The target is a glutaredoxin domain-containing protein from Microbacterium.

Target sequence: MSVVTVWTKPGCGPCAAVKTALTAAKVPFVERDLSAPDAAEDLKRFQRRGLASTPITEYSVKAVPGLLPSEIGEVIDLWRSDHHVEQT

Starting minibinder sequence: SSLKEEYKEALEEVREAAGGDDEEAVMEAFIEMVHRIQEETPSEEEANRKIEILIEAYLEVIEEMSQ

Here is the predicted structure of the unmutated complex.
């Protein structure tokens, strides 16, 4: 439950950028394809929140759409806080 | 000089302004630059190509910070 998920689509350059930032920050994440048939319910739940396009960076109750630097930083900070990692 | 060198120089300028060891400041600048490429580059294929180059530049700066 307490893992970062990056929701992606094929050919999504911005998705690659978010994954790169998380890797550099040493934050483990799983990648899921939002366009896959088995993600149809996840797409619906994001759409109900007004989140319709990838990337979406999700952790705990937070879901950050797109390329919002401070909000991606907040996801990283929240993950580090939950895992007692010293922030740099 | 190359586009990668231009991106790397921009990220290094942020690094220096932030004191040299603030990886989050560099990450935030990286993400903002990706956003700007998307806003300014009409072709998705061309934007993705530029983002790949920017990723390479970012990783070089981050690697230098960890040494």
């Amino acid at each position: 439950m307490s893992v970062v998920t990056v929701w992606t689509k094929p050919g999504c350059g911005p998705c690659a950028a978010v994954k790169t930032a998380l890797t550099a920050a040493k934050v483990p994440f799983v990648e899921r394809d939002l366009s896959a048939p088995d993600a149809a319910e996840d797409l619906k739940r994001f759409q109900r929140r007004g989140l319709a396009s990838t990337p979406i960076t999700e952790y705990s109750v937070k879901a950050v759409p797109g390329l919002l630097p401070s909000e991606i930083g907040e996801v990283i900070d929240l993950w580090r806080s939950d895992h007692h990692v010293e922030q740099t | 000089s190359s586009l990668k060198e231009e991106y790397k120089e921009a990220l290094e300028e942020v690094r220096e302004a932030a004191g040299g060891d603030d990886e989050e400041a560099v990450m935030e600048a990286f993400i903002e630059m990706v956003h700007r490429i998307q806003e300014e580059t009409p072709s998705e294929e061309e934007a993705n190509r530029k983002i790949e180059i920017l990723i390479e530049a970012y990783l070089e700066v981050i690697e230098e910070m960890s040494q």

All structures and binding effects described here are computed predictions, and none was measured.

## Design 1: I55→W

Changing the binder's I55→W was predicted to be severely damaging. In the starting design, this isoleucine on the binder's third helix lay against target A16, A17 and T20. With tryptophan, the binder could not be placed reliably on the target. These small helical residues probably sit too close to leave room for an indole ring. The starting design remained the incumbent, the best so far and the basis for the next change.

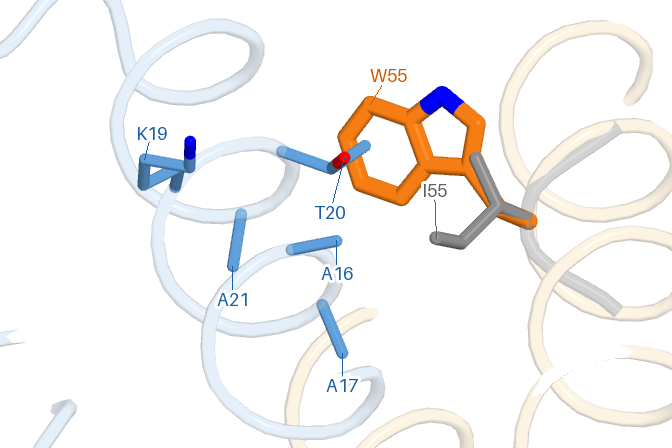
I55→W is laid onto the earlier pose near target A16, A17 and T20, with the old side chain gray, the new one orange and target residues blue. Dashes in these pictures mark polar contacts in a single prediction; the text counts only contacts that most of the models share.

## Design 2: N48→T + I62→F

With N48→T + I62→F, predicted binding was far weaker, and the pair was dropped. Both positions lie on the third helix, where N48 had hydrogen-bonded to the backbone of target G11 and G13, while I62 only grazed target A24. No dependable pose emerged for the variant. The shorter threonine may fail to reach that backbone, although the bulky phenylalanine could share the blame.

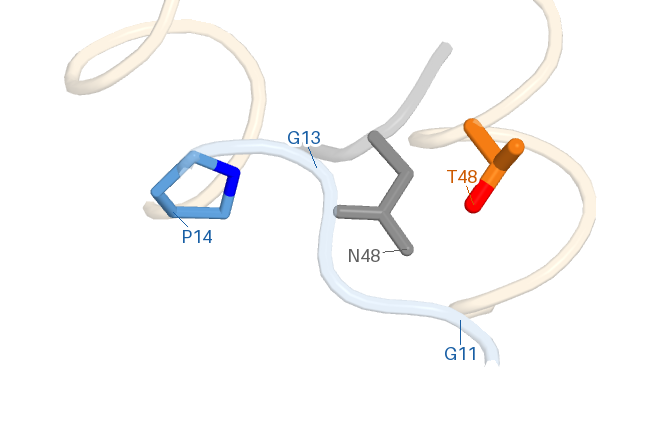
N48→T is shown beside target G11, G13 and P14.

## Design 3: I31→L

The change I31→L was predicted to be advantageous. On the binder's second helix, isoleucine had packed against target L67, P69 and I72, and leucine kept P69 and I72. Elsewhere, binder I62 settled against target A24, while binder H35, I51 and I55 lost contact with target L67, P14 and A17, respectively. The contacts alone do not explain the gain. Leucine branches farther from the backbone and favors helices, which may suit this hydrophobic patch. This design became the incumbent.

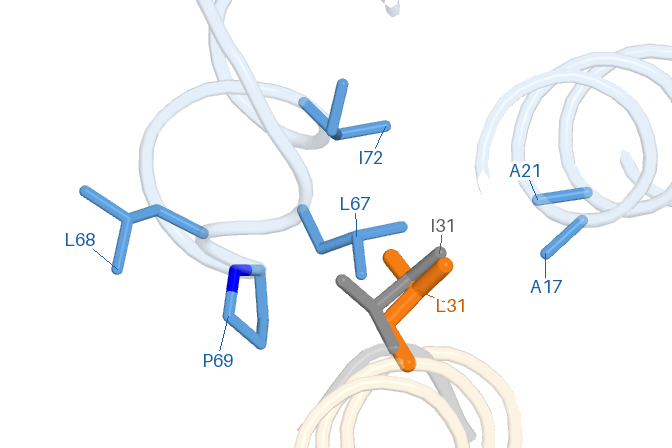
I31→L is shown among target A21, L67, P69 and I72.

## Design 4: E23→P + E24→D

The pair E23→P + E24→D was predicted to be tolerated, with affinity about level with the incumbent's. On the second helix, E23 had only brushed target A24, and proline brushed target Q87 instead. E24 had been close to the like charge of target D77, whereas aspartate formed a salt bridge with target R80. That more favorable pairing brought no net gain, and the incumbent stayed.

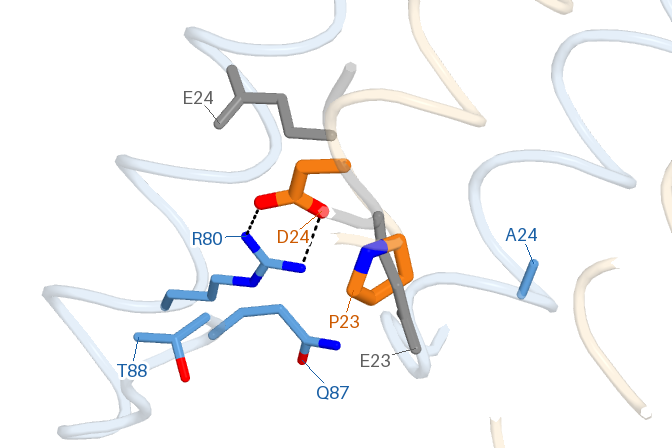
E23→P + E24→D is shown near target A24, R80 and Q87.

## Design 5: L31→S + L59→V

Predicted affinity was much lower for L31→S + L59→V. L31 had covered target P69 and I72, and L59, on the third helix, had rested on target T20. The variant had no convincing bound position. Both replacements remove nonpolar surface, and serine also brings a hydroxyl to a greasy patch, so either could have undermined the packing. Neither was retained.

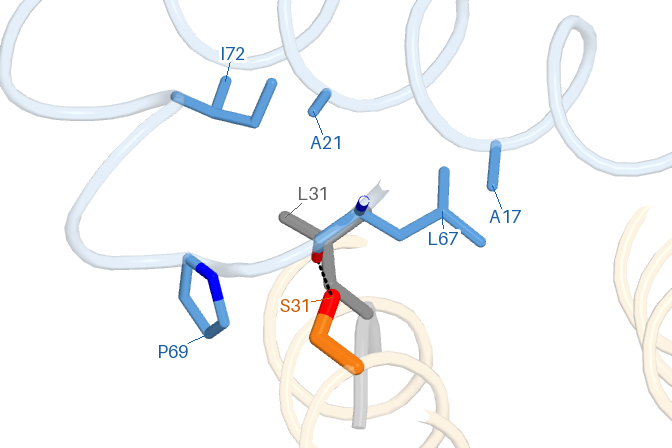
L31→S is shown facing target L67, P69 and I72.

## Design 6: E28→T + F30→I

The binder carrying E28→T + F30→I, both on the second helix, was predicted to bind far more weakly and was set aside. Threonine preserved the contact of E28 with target P69, but isoleucine barely reached target A17, on which F30 had packed.

Binder E23, E24 and M27 gained contacts with target K26, R80 and A25, respectively. Farther along the interface, binder Q38 left target P14, and binder N48 lost its backbone hydrogen bonds. This suggests that the binder shifted, perhaps for want of the aromatic ring, though the two changes were not separated.

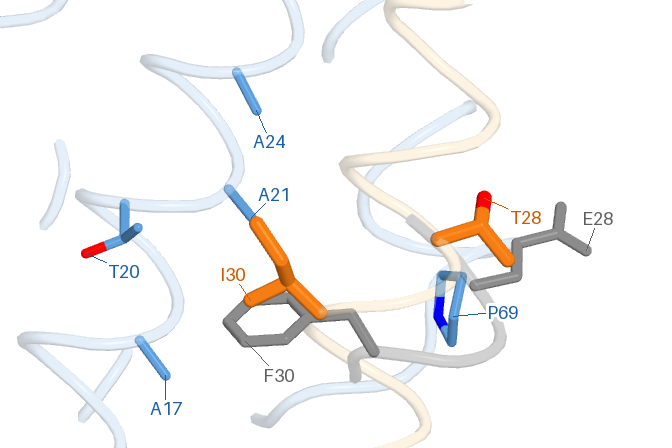
E28→T + F30→I is shown with target A17, T20, A21 and P69.

## Design 7: E24→D

On its own, E24→D left predicted binding essentially unchanged. Aspartate again exchanged the proximity to target D77 for a salt bridge with target R80, and binder I51 regained target P14. Exposed salt bridges often contribute little because water competes for both charges, which may apply here. The incumbent kept its glutamate.

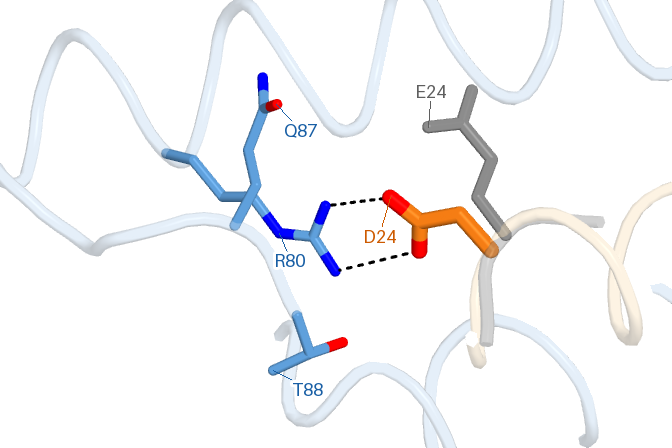
E24→D is shown near target R80, Q87 and T88.

## Design 8: L54→A + A57→V

The changes L54→A + A57→V were predicted to be neutral. Neither third-helix position had a lasting contact with the target before or after. Binder H35, I51 and I55 recovered the contacts lost in design 3, and binder I62 left target A24. These particular contacts could evidently come and go with little net effect. The incumbent was unchanged.

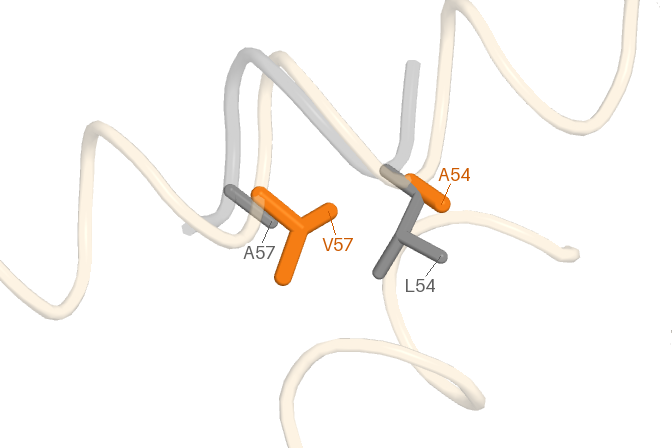
L54→A + A57→V is shown with no target residue close enough to be drawn.

## Design 9: E23→V + I55→V

Predicted binding was weaker with E23→V + I55→V, which was not adopted. Position 23 gave up only a glancing contact with target A24. I55 had packed on target A16 and T20, while the shorter valine reached only T20. That loss is the likelier cause, though it was not isolated. Together with the tryptophan result, it suggests a narrow range of suitable sizes at position 55.

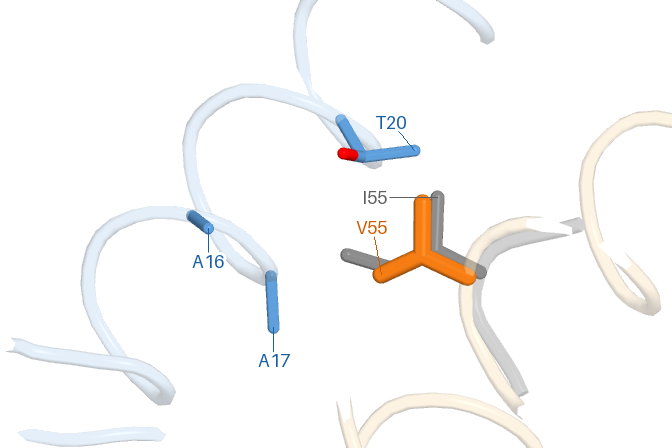
I55→V is shown against target A16, A17 and T20.

## Design 10: F30→W + I51→M

Combining F30→W + I51→M was predicted to be highly damaging. Tryptophan extended the packing at position 30 from target A17 to T20 and A21. On the third helix, methionine added target P14 to the G13 contact of I51. However, binder L31, Q38 and I62 lost target I72, P14 and A24, respectively. The new side chains may have propped the surfaces apart, gaining local contact at their neighbors' expense. The incumbent stood.

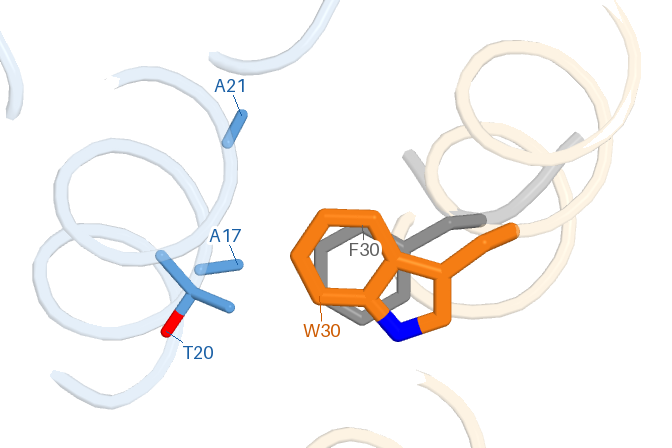
F30→W is shown over target A17, T20 and A21.

## Design 11: E23→P

E23→P alone was predicted to be tolerated, with no appreciable change in affinity. The faint contact of glutamate with target A24 disappeared, and proline found no stable partner. Proline usually disrupts helices, but it is often accepted near their beginning, which probably explains the tolerance here. The change was not carried forward.

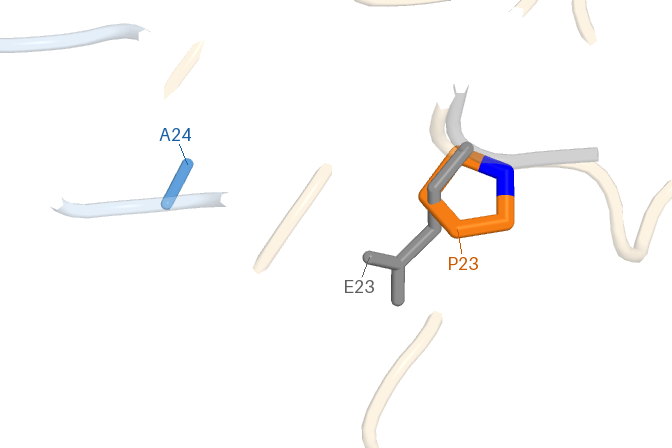
E23→P is shown near target A24.

## Design 12: N48→P

For N48→P, predicted affinity was far lower. The hydrogen bonds from asparagine to the backbone of target G11 and G13 vanished, and proline made no persistent contact in their place. Glycines leave their backbone accessible to a polar side chain, an opportunity proline cannot use. Proline may also have distorted the third helix, but the loss of the amide fits both this result and design 2. N48 was kept.

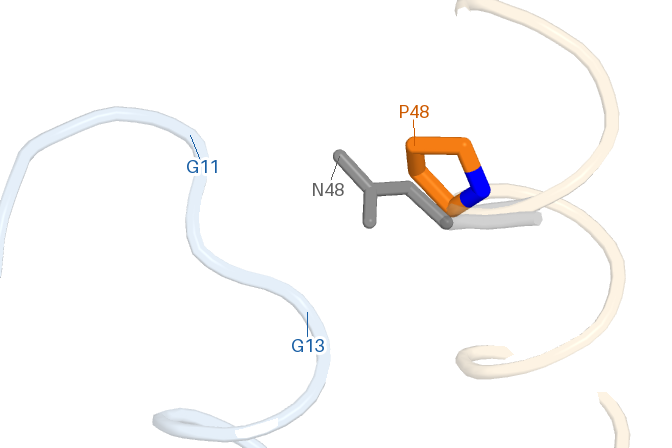
N48→P is shown beside target G11 and G13.

## Design 13: M27→S + E28→Y

With M27→S + E28→Y, the binder was predicted to bind more weakly. M27, on the second helix, had spanned target A21 and I76, and serine held neither. Tyrosine still packed on target P69. Binder L31 traded target I72 for A21, and other contacts shifted on both helices, including that of I55 with target T20, which was lost. Removing the long nonpolar side chain plausibly loosened the fit, though tyrosine may have contributed. Both changes were discarded.

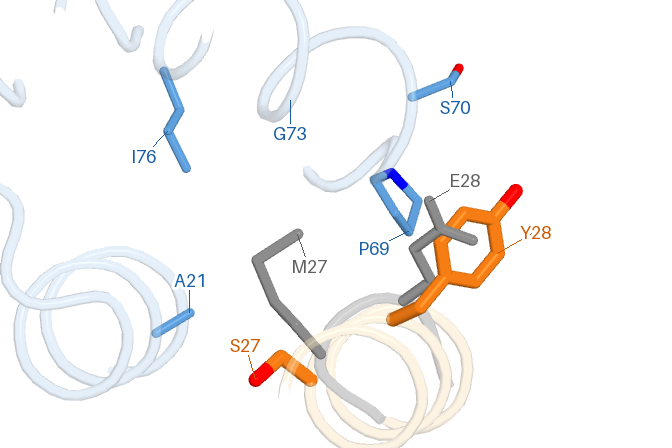
M27→S + E28→Y is shown with target A21, P69 and I76.

## Design 14: E32→R + V34→I

Predicted binding became much weaker with E32→R + V34→I, both on the second helix. Arginine, like glutamate, only skimmed target P69, and isoleucine packed on target A17 and L67 as valine had. The contacts therefore offer no clear explanation. The extra carbon at position 34 may have crowded the interface, or the charge reversal may have been unfavorable. The incumbent was retained.

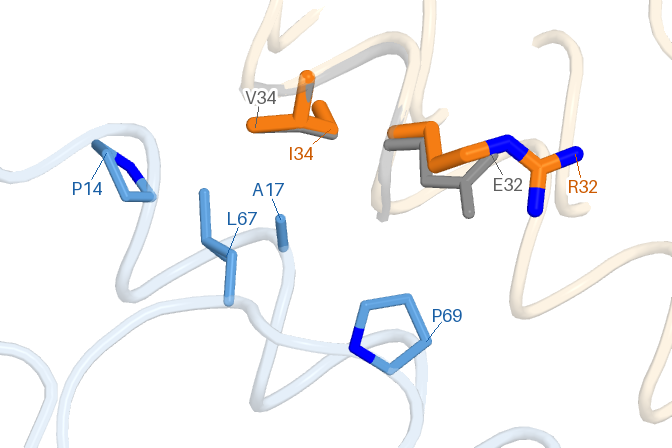
E32→R + V34→I is shown near target A17, L67 and P69.

## Design 15: F30→A + E44→L

The pair F30→A + E44→L was predicted to be strongly damaging, and it was not kept. F30 had packed on target A17, whereas E44, on the third helix, scarcely met target G11. The variant's placement on the target was uncertain. A cavity left by the missing ring is a reasonable explanation. Smaller and larger replacements for F30 had now fared badly, although always alongside another change.

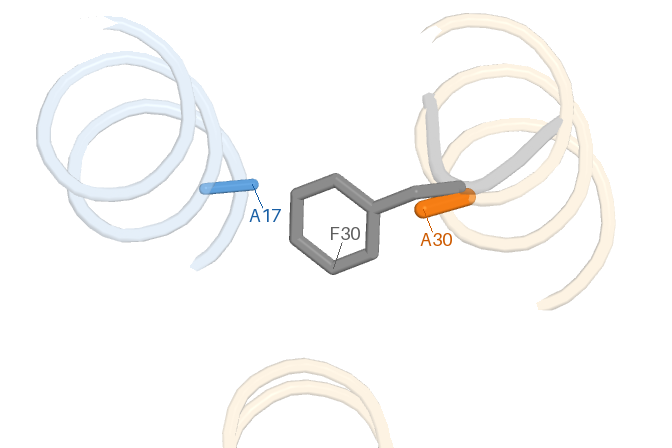
F30→A is laid onto the earlier pose beside target A17.

## Design 16: L31→V + I51→E

Predicted affinity was sharply lower after L31→V + I51→E. L31 had packed on target P69 and I72, and I51 on target G13, but the variant gave no trustworthy complex. Valine may be too short for the hydrophobic patch, and glutamate would place a charge where a nonpolar side chain had fitted. Either could account for the loss, and the incumbent stayed.

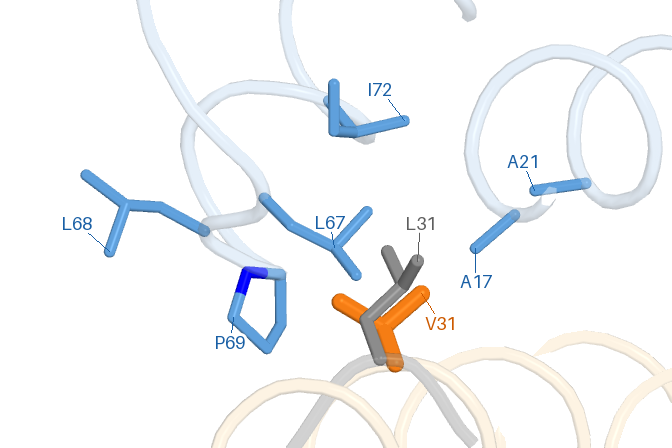
L31→V is shown among target A21, L67, P69 and I72.

## Design 17: M27→I + E28→K

The variant M27→I + E28→K was predicted to bind much more weakly and was dropped. Isoleucine only grazed target A21, A25 and I76, where methionine had packed on A21 and I76. Lysine likewise lost most of the contact with target P69. Hydrophobicity alone may be insufficient at position 27, where the reach and flexibility of methionine seem useful, but the charge reversal at position 28 could also matter.

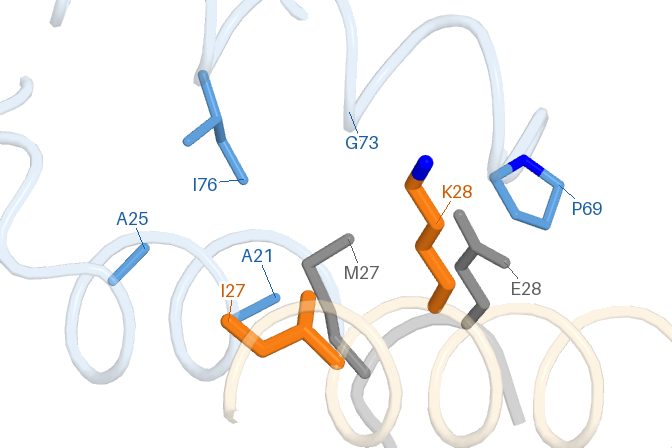
M27→I + E28→K is shown with target A21, A25, P69 and I76.

## Design 18: E24→D + V34→A

With E24→D + V34→A, predicted binding was stronger. Aspartate, in place of the glutamate near target D77, formed the salt bridge with target R80 and also hydrogen-bonded to and packed on target Q87. Alanine only lightly touched target A17 and L67, where valine had packed. Binder F30 and L31 both gained target A21, and binder H35 regained target L67, while binder I62 left target A24.

Because E24→D alone had been neutral, the gain appears to require V34→A, either by itself or in cooperation with aspartate. A smaller side chain may let the second helix settle closer, consistent with the loss seen when isoleucine occupied this position. This design became the incumbent.

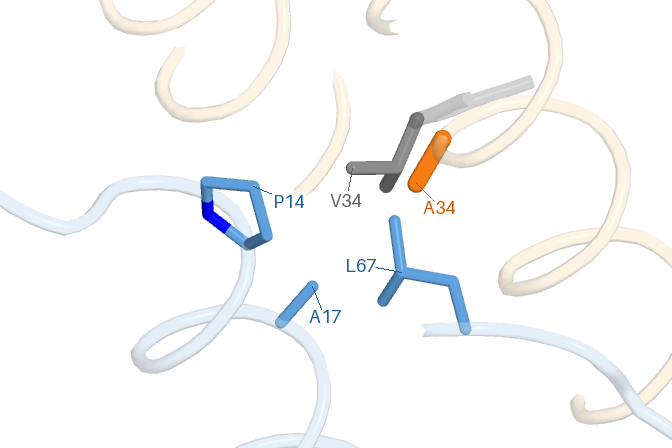
V34→A is shown near target P14, A17 and L67.

## Design 19: M27→D

The change M27→D was predicted to be very damaging. Aspartate lost the packing of methionine on target A21 and I76, and the salt bridge between binder D24 and target R80 also disappeared. A short, charged side chain is poorly suited to this nonpolar surface. As in the serine and isoleucine variants, failure to fill the space probably mattered. The incumbent was left in place.

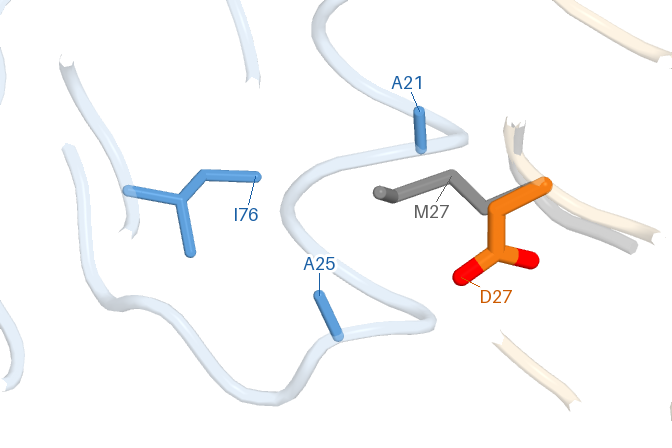
M27→D is shown facing target A21, A25 and I76.

## What the predictions favor

The best design overall was design 18, which carried E24→D + I31→L + V34→A and was predicted to bind far more tightly than the starting minibinder.

Final sequence: SSLKEEYKEALEEVREAAGGDDEDAVMEAFLEMAHRIQEETPSEEEANRKIEILIEAYLEVIEEMSQ

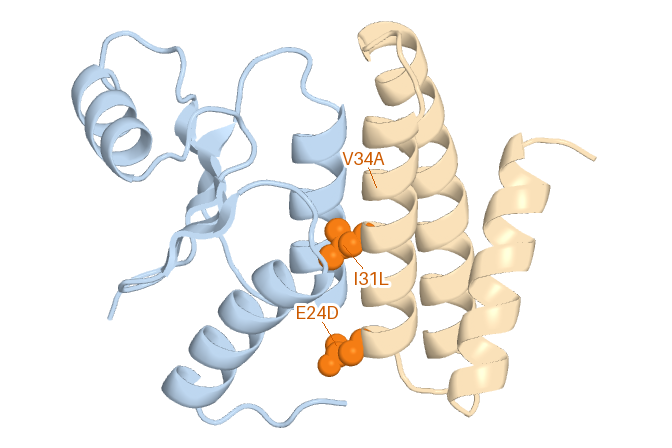
The final complex is shown with the target pale blue, the binder pale orange and the side chains that differ from the start as orange spheres.

The predictions favored closely fitted nonpolar side chains on two binder helices. On the second helix, these were a long, flexible methionine at 27 against target A21 and I76, phenylalanine at 30 over target A17, T20 and A21, and leucine at 31 against target A21, P69 and I72. A small alanine was favored at 34, at least in the presence of D24. Binder E28, H35 and Q38 added packing on target P69, the L67–L68 loop and P14, respectively.

On the third helix, the favored design kept isoleucine at 51 against target G13 and P14, and at 55 against target A16, A17 and T20. Binder Y58 and L59 also covered target T20. Among polar contacts, the predictions favored asparagine at 48 for the backbone of target G11 and G13. Aspartate at 24 paired with target R80, but offered no predicted gain alone. Positions 23, 54 and 57 had some latitude.

The clearest changes to avoid, each tested singly, were a charged aspartate at 27, proline at 48 and a bulky tryptophan at 55. Paired changes also argued against shrinking 30, 31 or 55, enlarging 30 or 34, and putting a charge at 51. Across these designs, predicted affinity seemed to depend more on side chains of the appropriate size and shape than on adding contacts.